# Shaping a minibinder for an excisionase-family DNA binding domain

A methionine sits in the middle of this helical site, with arginines on either side along its helix. The target is an excisionase-family DNA binding domain from Actinomyces, and its partner is a 92-residue minibinder. All structures here are modelled, so every effect on binding is a prediction, not a measurement.

Target: MKTTSQTHHTIEASTISDEEIAVLRSAAKTLPQGSPTAILLEHIIMAVQSGHDITALTSDKDLTPNQVATLLRVSRPHVYKLMDTGLLRFHQVGKDRRVHATEVIDYIDRRERASAQMAEDLASRQADLNAVMDAAVPLSDDDIAELRS

Starting binder: SLSEIIKQFLQMLMVAEDNNYFGNEASREFLQMFVIQIEDEVEEEEEDEESKEKVEILKELLKAFKKHLDAPDEELKEIAQDIIDKLIELNR

Structure prediction before any mutation:
Amino acid sequence: MKTTSQTHHTIEASTISDEEIAVLRSAAKTLPQGSPTAILLEHIIMAVQSGHDITALTSDKDLTPNQVATLLRVSRPHVYKLMDTGLLRFHQVGKDRRVHATEVIDYIDRRERASAQMAEDLASRQADLNAVMDAAVPLSDDDIAELRS
Amino acid sequence: SLSEIIKQFLQMLMVAEDNNYFGNEASREFLQMFVIQIEDEVEEEEEDEESKEKVEILKELLKAFKKHLDAPDEELKEIAQDIIDKLIELNR
Repeated sequence: MKTTSQTHHTIEASTISDEEIAVLRSAAKTLPQGSPTAILLEHIIMAVQSGHDITALTSDKDLTPNQVATLLRVSRPHVYKLMDTGLLRFHQVGKDRRVHATEVIDYIDRRERASAQMAEDLASRQADLNAVMDAAVPLSDDDIAELRS
Repeated sequence: SLSEIIKQFLQMLMVAEDNNYFGNEASREFLQMFVIQIEDEVEEEEEDEESKEKVEILKELLKAFKKHLDAPDEELKEIAQDIIDKLIELNR
């Protein structure tokens, strides 16, 4: 994994005091309502009060497909598949595609929620799946020919 | 490994049927994300003579599922069940 000059910091929710939350809340109220900074502070406050740890990442406003691929740890063709299918929203700058950082964050959030839900559903199903896999009968040449879609 | 890829695809389809993933927009998005991931893993598998036919069949099954991901719920359920049956046979 290559690291470019990025700084990240993770804060455990339990380490942030009620006094610090009050300061953050006060600062958020002095900002124009709906400003990106005010929205960020409100999200941080809500996450901490819900007991979530926070990891802060710095990013440009728009990312290239290569930058998205690095961030998601996938290939560049994979990113193009995500954009072509509508899973990752993008816009054009000339002939080039660009992705707002918020779209990447939203994609990660949707993926993580769905992956967690599937893991829970799979856990309740695992014994049945193992039985099905163990009971499978070897394929004949005719069976293989019939698997075309 | 190829066996692990087949198992992952089978697990996803069975879980999707049991939990009505086809009738939920967020779950359909996840199924689409999952198919893209599995396609990439299949393309990265080294083919030997023993597994070459299985890889091609698996690619065809993924392509068929991907093609129908925007189909009505009942059509997608029928396609998924057909693929489940074929994946069970393939994994032997």

That methionine is the target's Met118. Every edit is in the binder, and each mutant is compared with the reference, the best design so far.

## 1. E29Y and K86I

What happens when E29Y and K86I remove two charges? Glu29, in helix 2, rests against target Leu87 and pairs with Arg110, while Lys86 has no lasting target contact. The mutant ranks far lower, with no reliable binding pose. Losing the salt bridge may be responsible, though neither edit is tested alone.

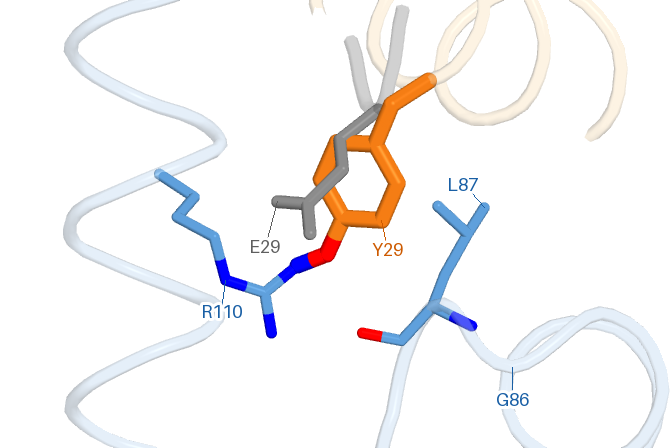
E29Y beside target Leu87 and Arg110, with the old side chain gray, the new one orange and the target blue. Dashes in these pictures mark polar contacts in a single prediction; the text goes by what most predictions agree on, which may be fewer bonds.

## 2. R92Q

Does the binder's last residue matter? R92Q replaces an arginine lying against target Ala136 and Pro138. The prediction is about the same. Gln92 keeps neither contact, suggesting that they contribute little.

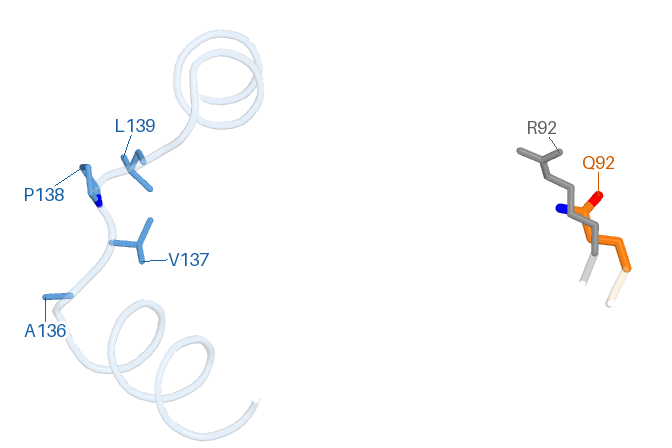
R92Q near target Ala136 and Pro138.

## 3. M33I

How does a branched side chain fare in helix 2? M33I replaces a methionine touching target Leu87, Tyr107, Arg110 and Arg111. The modelled interface improves, and this mutant becomes the reference. Ile33 retains these contacts except Arg110. Its less flexible side chain may settle into the patch at a lower cost.

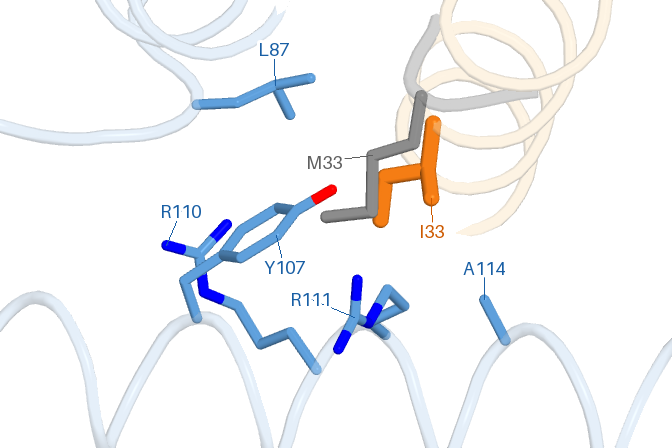
M33I among target Leu87, Tyr107, Arg110 and Arg111.

## 4. M14Y, Q32F, F34L and I36N

What do M14Y, Q32F, F34L and I36N do together? Met14 grazes target Arg125, and Gln32 touches Leu87. Phe34 covers target Ala114, Ser115 and Met118, while Ile36 meets His78, Lys81, Leu82 and Thr85. The mutant comes out far behind in the prediction and cannot be placed reliably. Polar Asn36 may suit its partly hydrophobic patch poorly, but the other edits could also be responsible.

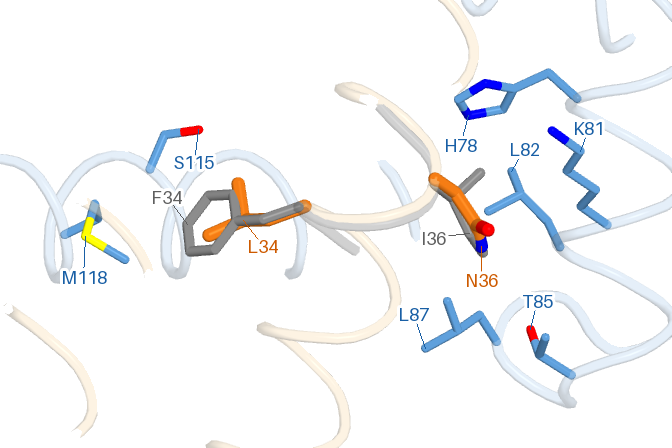
I36N and F34L overlaid on the reference pose, near target His78, Lys81, Leu82 and Met118.

## 5. M12I, F30K, Q32R and I36A

And what of M12I, F30K, Q32R and I36A? Met12 touches target Met118, Phe30 meets Ala114 and Gln117, Gln32 rests on Leu87, and Ile36 occupies the patch around Lys81. Predicted affinity is much lower, and the pose is uncertain. The edits remove hydrophobic bulk and add positive charge near a basic surface, and either could hurt.

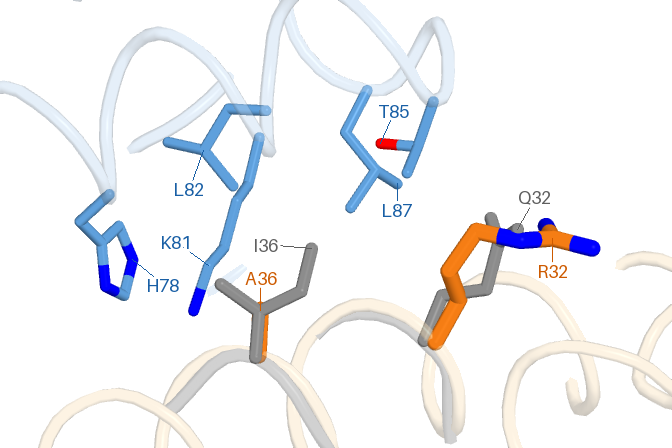
I36A and Q32R overlaid on the reference pose, near target His78, Lys81, Thr85 and Leu87.

## 6. F30M and V55A

Does position 30 need a ring? F30M replaces the phenylalanine on target Ala114 and Gln117, and V55A trims a helix 3 residue with no regular target contact. The ranking holds about level, so the reference stays. Met30 reaches the same partners, suggesting that a flexible hydrophobic chain serves as well.

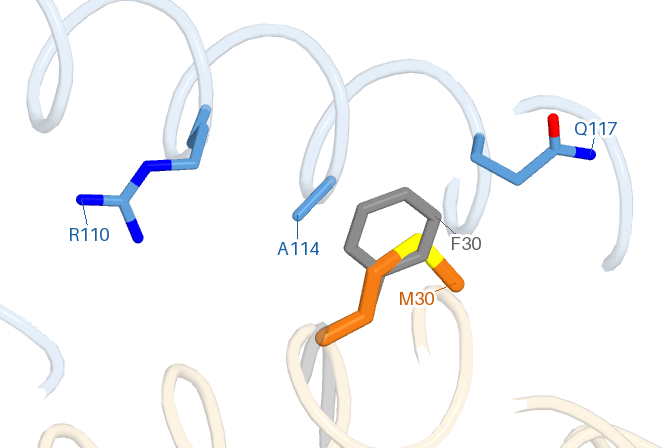
F30M beside target Ala114 and Gln117.

## 7. F34V

How much does size matter at position 34? F34V shrinks the side chain covering target Ala114, Ser115 and Met118. The modelled interface deteriorates sharply. Val34 holds none of those contacts, although binder Tyr21 now touches Met118. Valine is probably too short to span the gap.

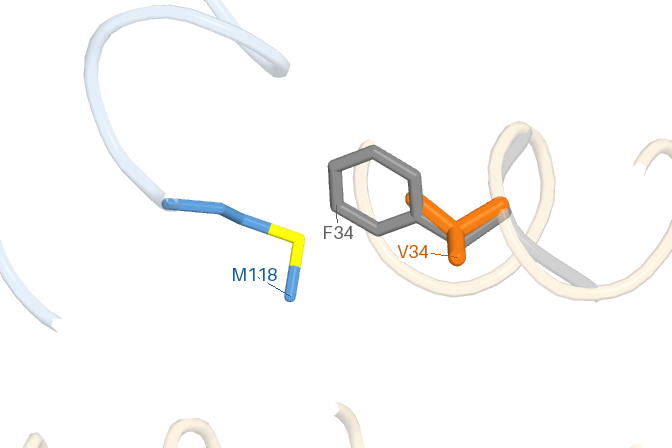
F34V near target Met118, with the reference binder overlaid on the new pose.

## 8. D18E, F30M, F34L and I36L

What follows from four chemically modest edits, D18E, F30M, F34L and I36L? Asp18 pairs with target Arg125, Phe30 and Phe34 flank Ala114, and Ile36 lies in the Lys81 patch. The combination is predicted to boost binding, and all four edits enter the reference.

Glu18 keeps the salt bridge, Met30 keeps its partners, Leu34 meets target Ala114 and Met118, and Leu36 retains only Lys81. Binder Ile33 gains target Arg110, and binder Gln37 gains Arg111. However, target Lys81 loses its pairing with binder Glu43 and has binder Lys66 close by. Helix 2 may sit more comfortably overall, but no single edit can be credited.

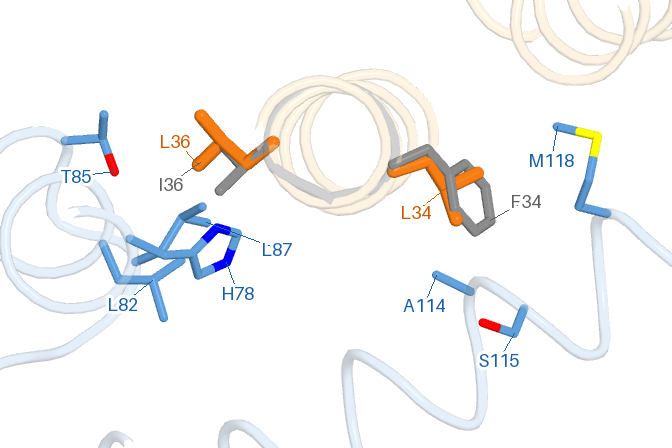
I36L and F34L near target His78, Leu82, Ala114 and Met118, with the previous binder overlaid on the new pose.

## 9. Y21R

How does a charge compare with an aromatic ring in the binder's first loop? Y21R replaces a tyrosine that lies on target Met118 and Asp121 and hydrogen-bonds to the aspartate. The mutant ranks lower. Arg21 forms a salt bridge with Asp121 and touches Gln117, but leaves Met118. The new ion pair apparently does not repay the lost ring packing.

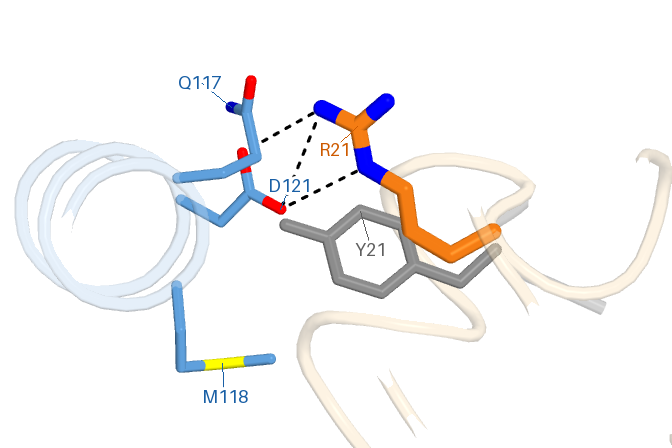
Y21R beside target Gln117, Met118 and Asp121.

## 10. E17I, E18Q, L36K and Q81M

What happens with E17I, E18Q, L36K and Q81M? Glu17 brushes target Arg148, and the binder's Gln81 hydrogen-bonds to it. Glu18 pairs with target Arg125, and Leu36 rests on target Lys81. The set is predicted to diminish binding greatly, and no dependable pose emerges. Repulsion between Lys36 and target Lys81 is plausible, though its effect cannot be separated from the lost polar contacts.

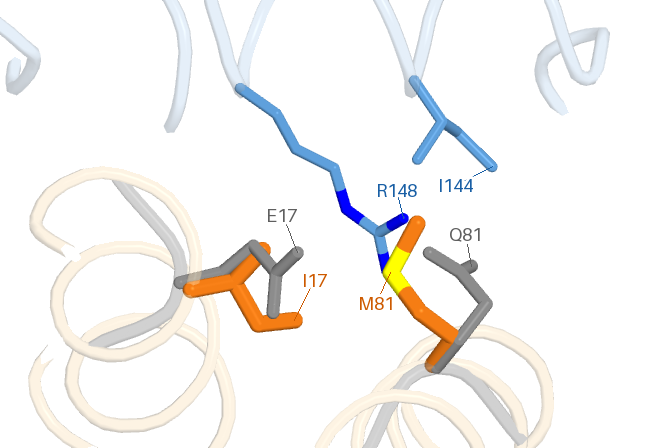
Q81M and E17I overlaid on the reference pose, near target Ile144 and Arg148.

## 11. Q11E

Does charge matter at position 11? Q11E alters a helix 1 glutamine touching target Leu122. Predicted affinity is essentially unchanged, and the edit is not kept. Glu11 makes the same contact, probably through the carbon chain the two residues share.

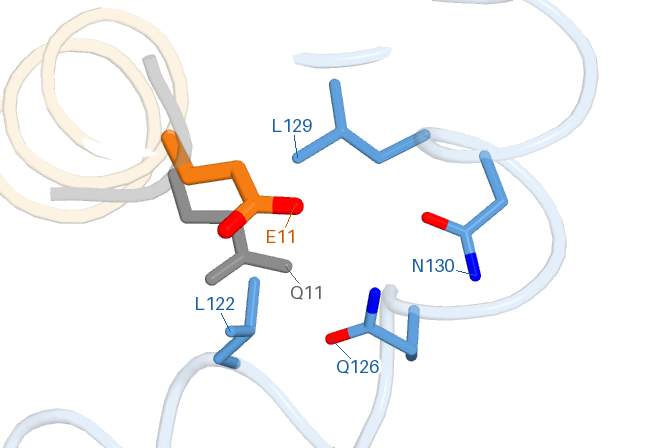
Q11E near target Leu122 and Leu129.

## 12. L34V

How does valine compare with leucine at position 34? L34V shortens the residue on target Ala114 and Met118. It comes out behind in the prediction. Val34 still reaches Met118 but loses Ala114, again suggesting that this position needs more length.

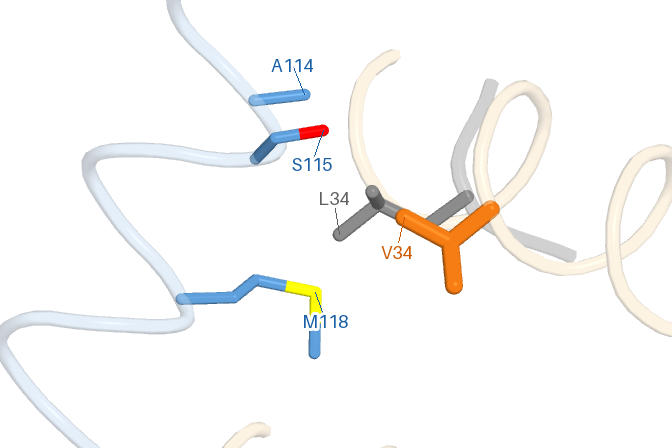
L34V beside target Ala114, Ser115 and Met118.

## 13. Q37Y and D40L

What if Q37Y and D40L make this stretch of helix 2 less polar? Gln37 touches target Arg111, while Asp40 hydrogen-bonds to Ser75 and lies against His78. The mutant ranks far lower, and its placement is unreliable. Leucine cannot supply that hydrogen bond, and tyrosine may crowd Arg111; either could account for the drop.

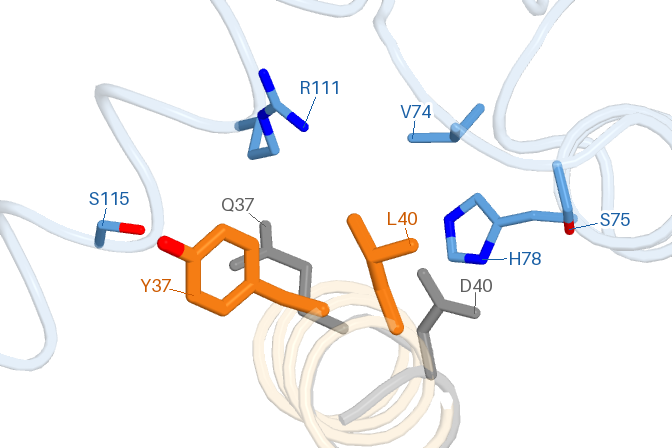
D40L and Q37Y near target Ser75, His78 and Arg111.

## 14. K7R

What does exchanging one base for another do in helix 1? K7R replaces a lysine with no persistent target contact in the reference. The prediction scarcely moves, and the reference stands. Arg7 reaches target Met133, and binder Met14 gains Leu129 and Val132, but the added contacts bring no evident advantage.

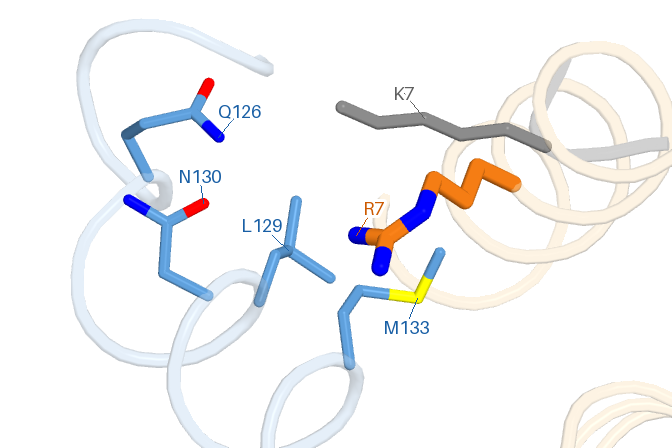
K7R near target Leu129 and Met133.

## 15. E18Y and D40E

What comes of pairing E18Y with D40E? Glu18 forms the salt bridge to target Arg125, and Asp40 engages Ser75 and His78. Predicted affinity is higher, and both edits are kept.

Tyr18 lies against Arg125, perhaps in a cation–π interaction. Glu40 keeps the His78 contact and hydrogen-bonds to both the side chain and backbone of Ser75, probably thanks to its longer reach. Either edit could supply the gain. Binder Met14 also meets target Leu129 and Val132, though it did so with K7R without benefit.

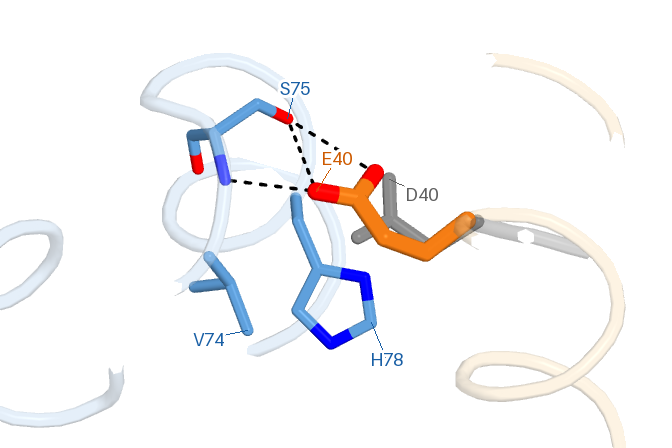
D40E beside target Val74, Ser75 and His78.

## What the predictions favor

The best design is the mutant from trial 15, which ranks far higher than the start and has a confidently modelled interface. It carries D18Y, F30M, M33I, F34L, I36L and D40E.

Final binder: SLSEIIKQFLQMLMVAEYNNYFGNEASREMLQILVLQIEEEVEEEEEDEESKEKVEILKELLKAFKKHLDAPDEELKEIAQDIIDKLIELNR

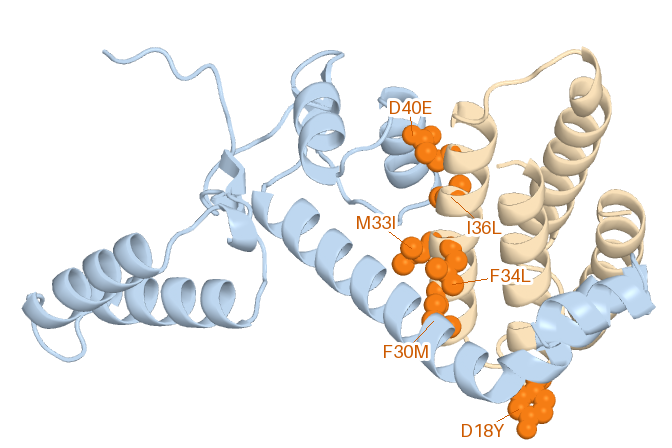
The final complex, with the target pale blue, the binder pale orange and side chains that differ from the start as orange spheres.

The predictions favor a hydrophobic center around target Met118, formed by binder Met12, Val15, Tyr21 and Leu34. Position 34 suits leucine or phenylalanine, and position 21 prefers tyrosine, which both packs and hydrogen-bonds. Isoleucine is favored over methionine at 33, against target Leu87 and Tyr107, while 30 accepts methionine or phenylalanine.

Around that center, the best design has an aromatic ring at 18 against target Arg125, a hydrophobic residue at 36 against Lys81, and glutamates at 29, 39 and 40 facing Arg110, Lys81 and Ser75. These preferences are less certain, because none is tested alone. Positions 7, 11 and 92 tolerate the edits tried.

The clearest things to avoid are valine at 34 and arginine at 21. The combined edits also caution against small, polar or positive residues at 36, and against removing the acids at 29 and 40.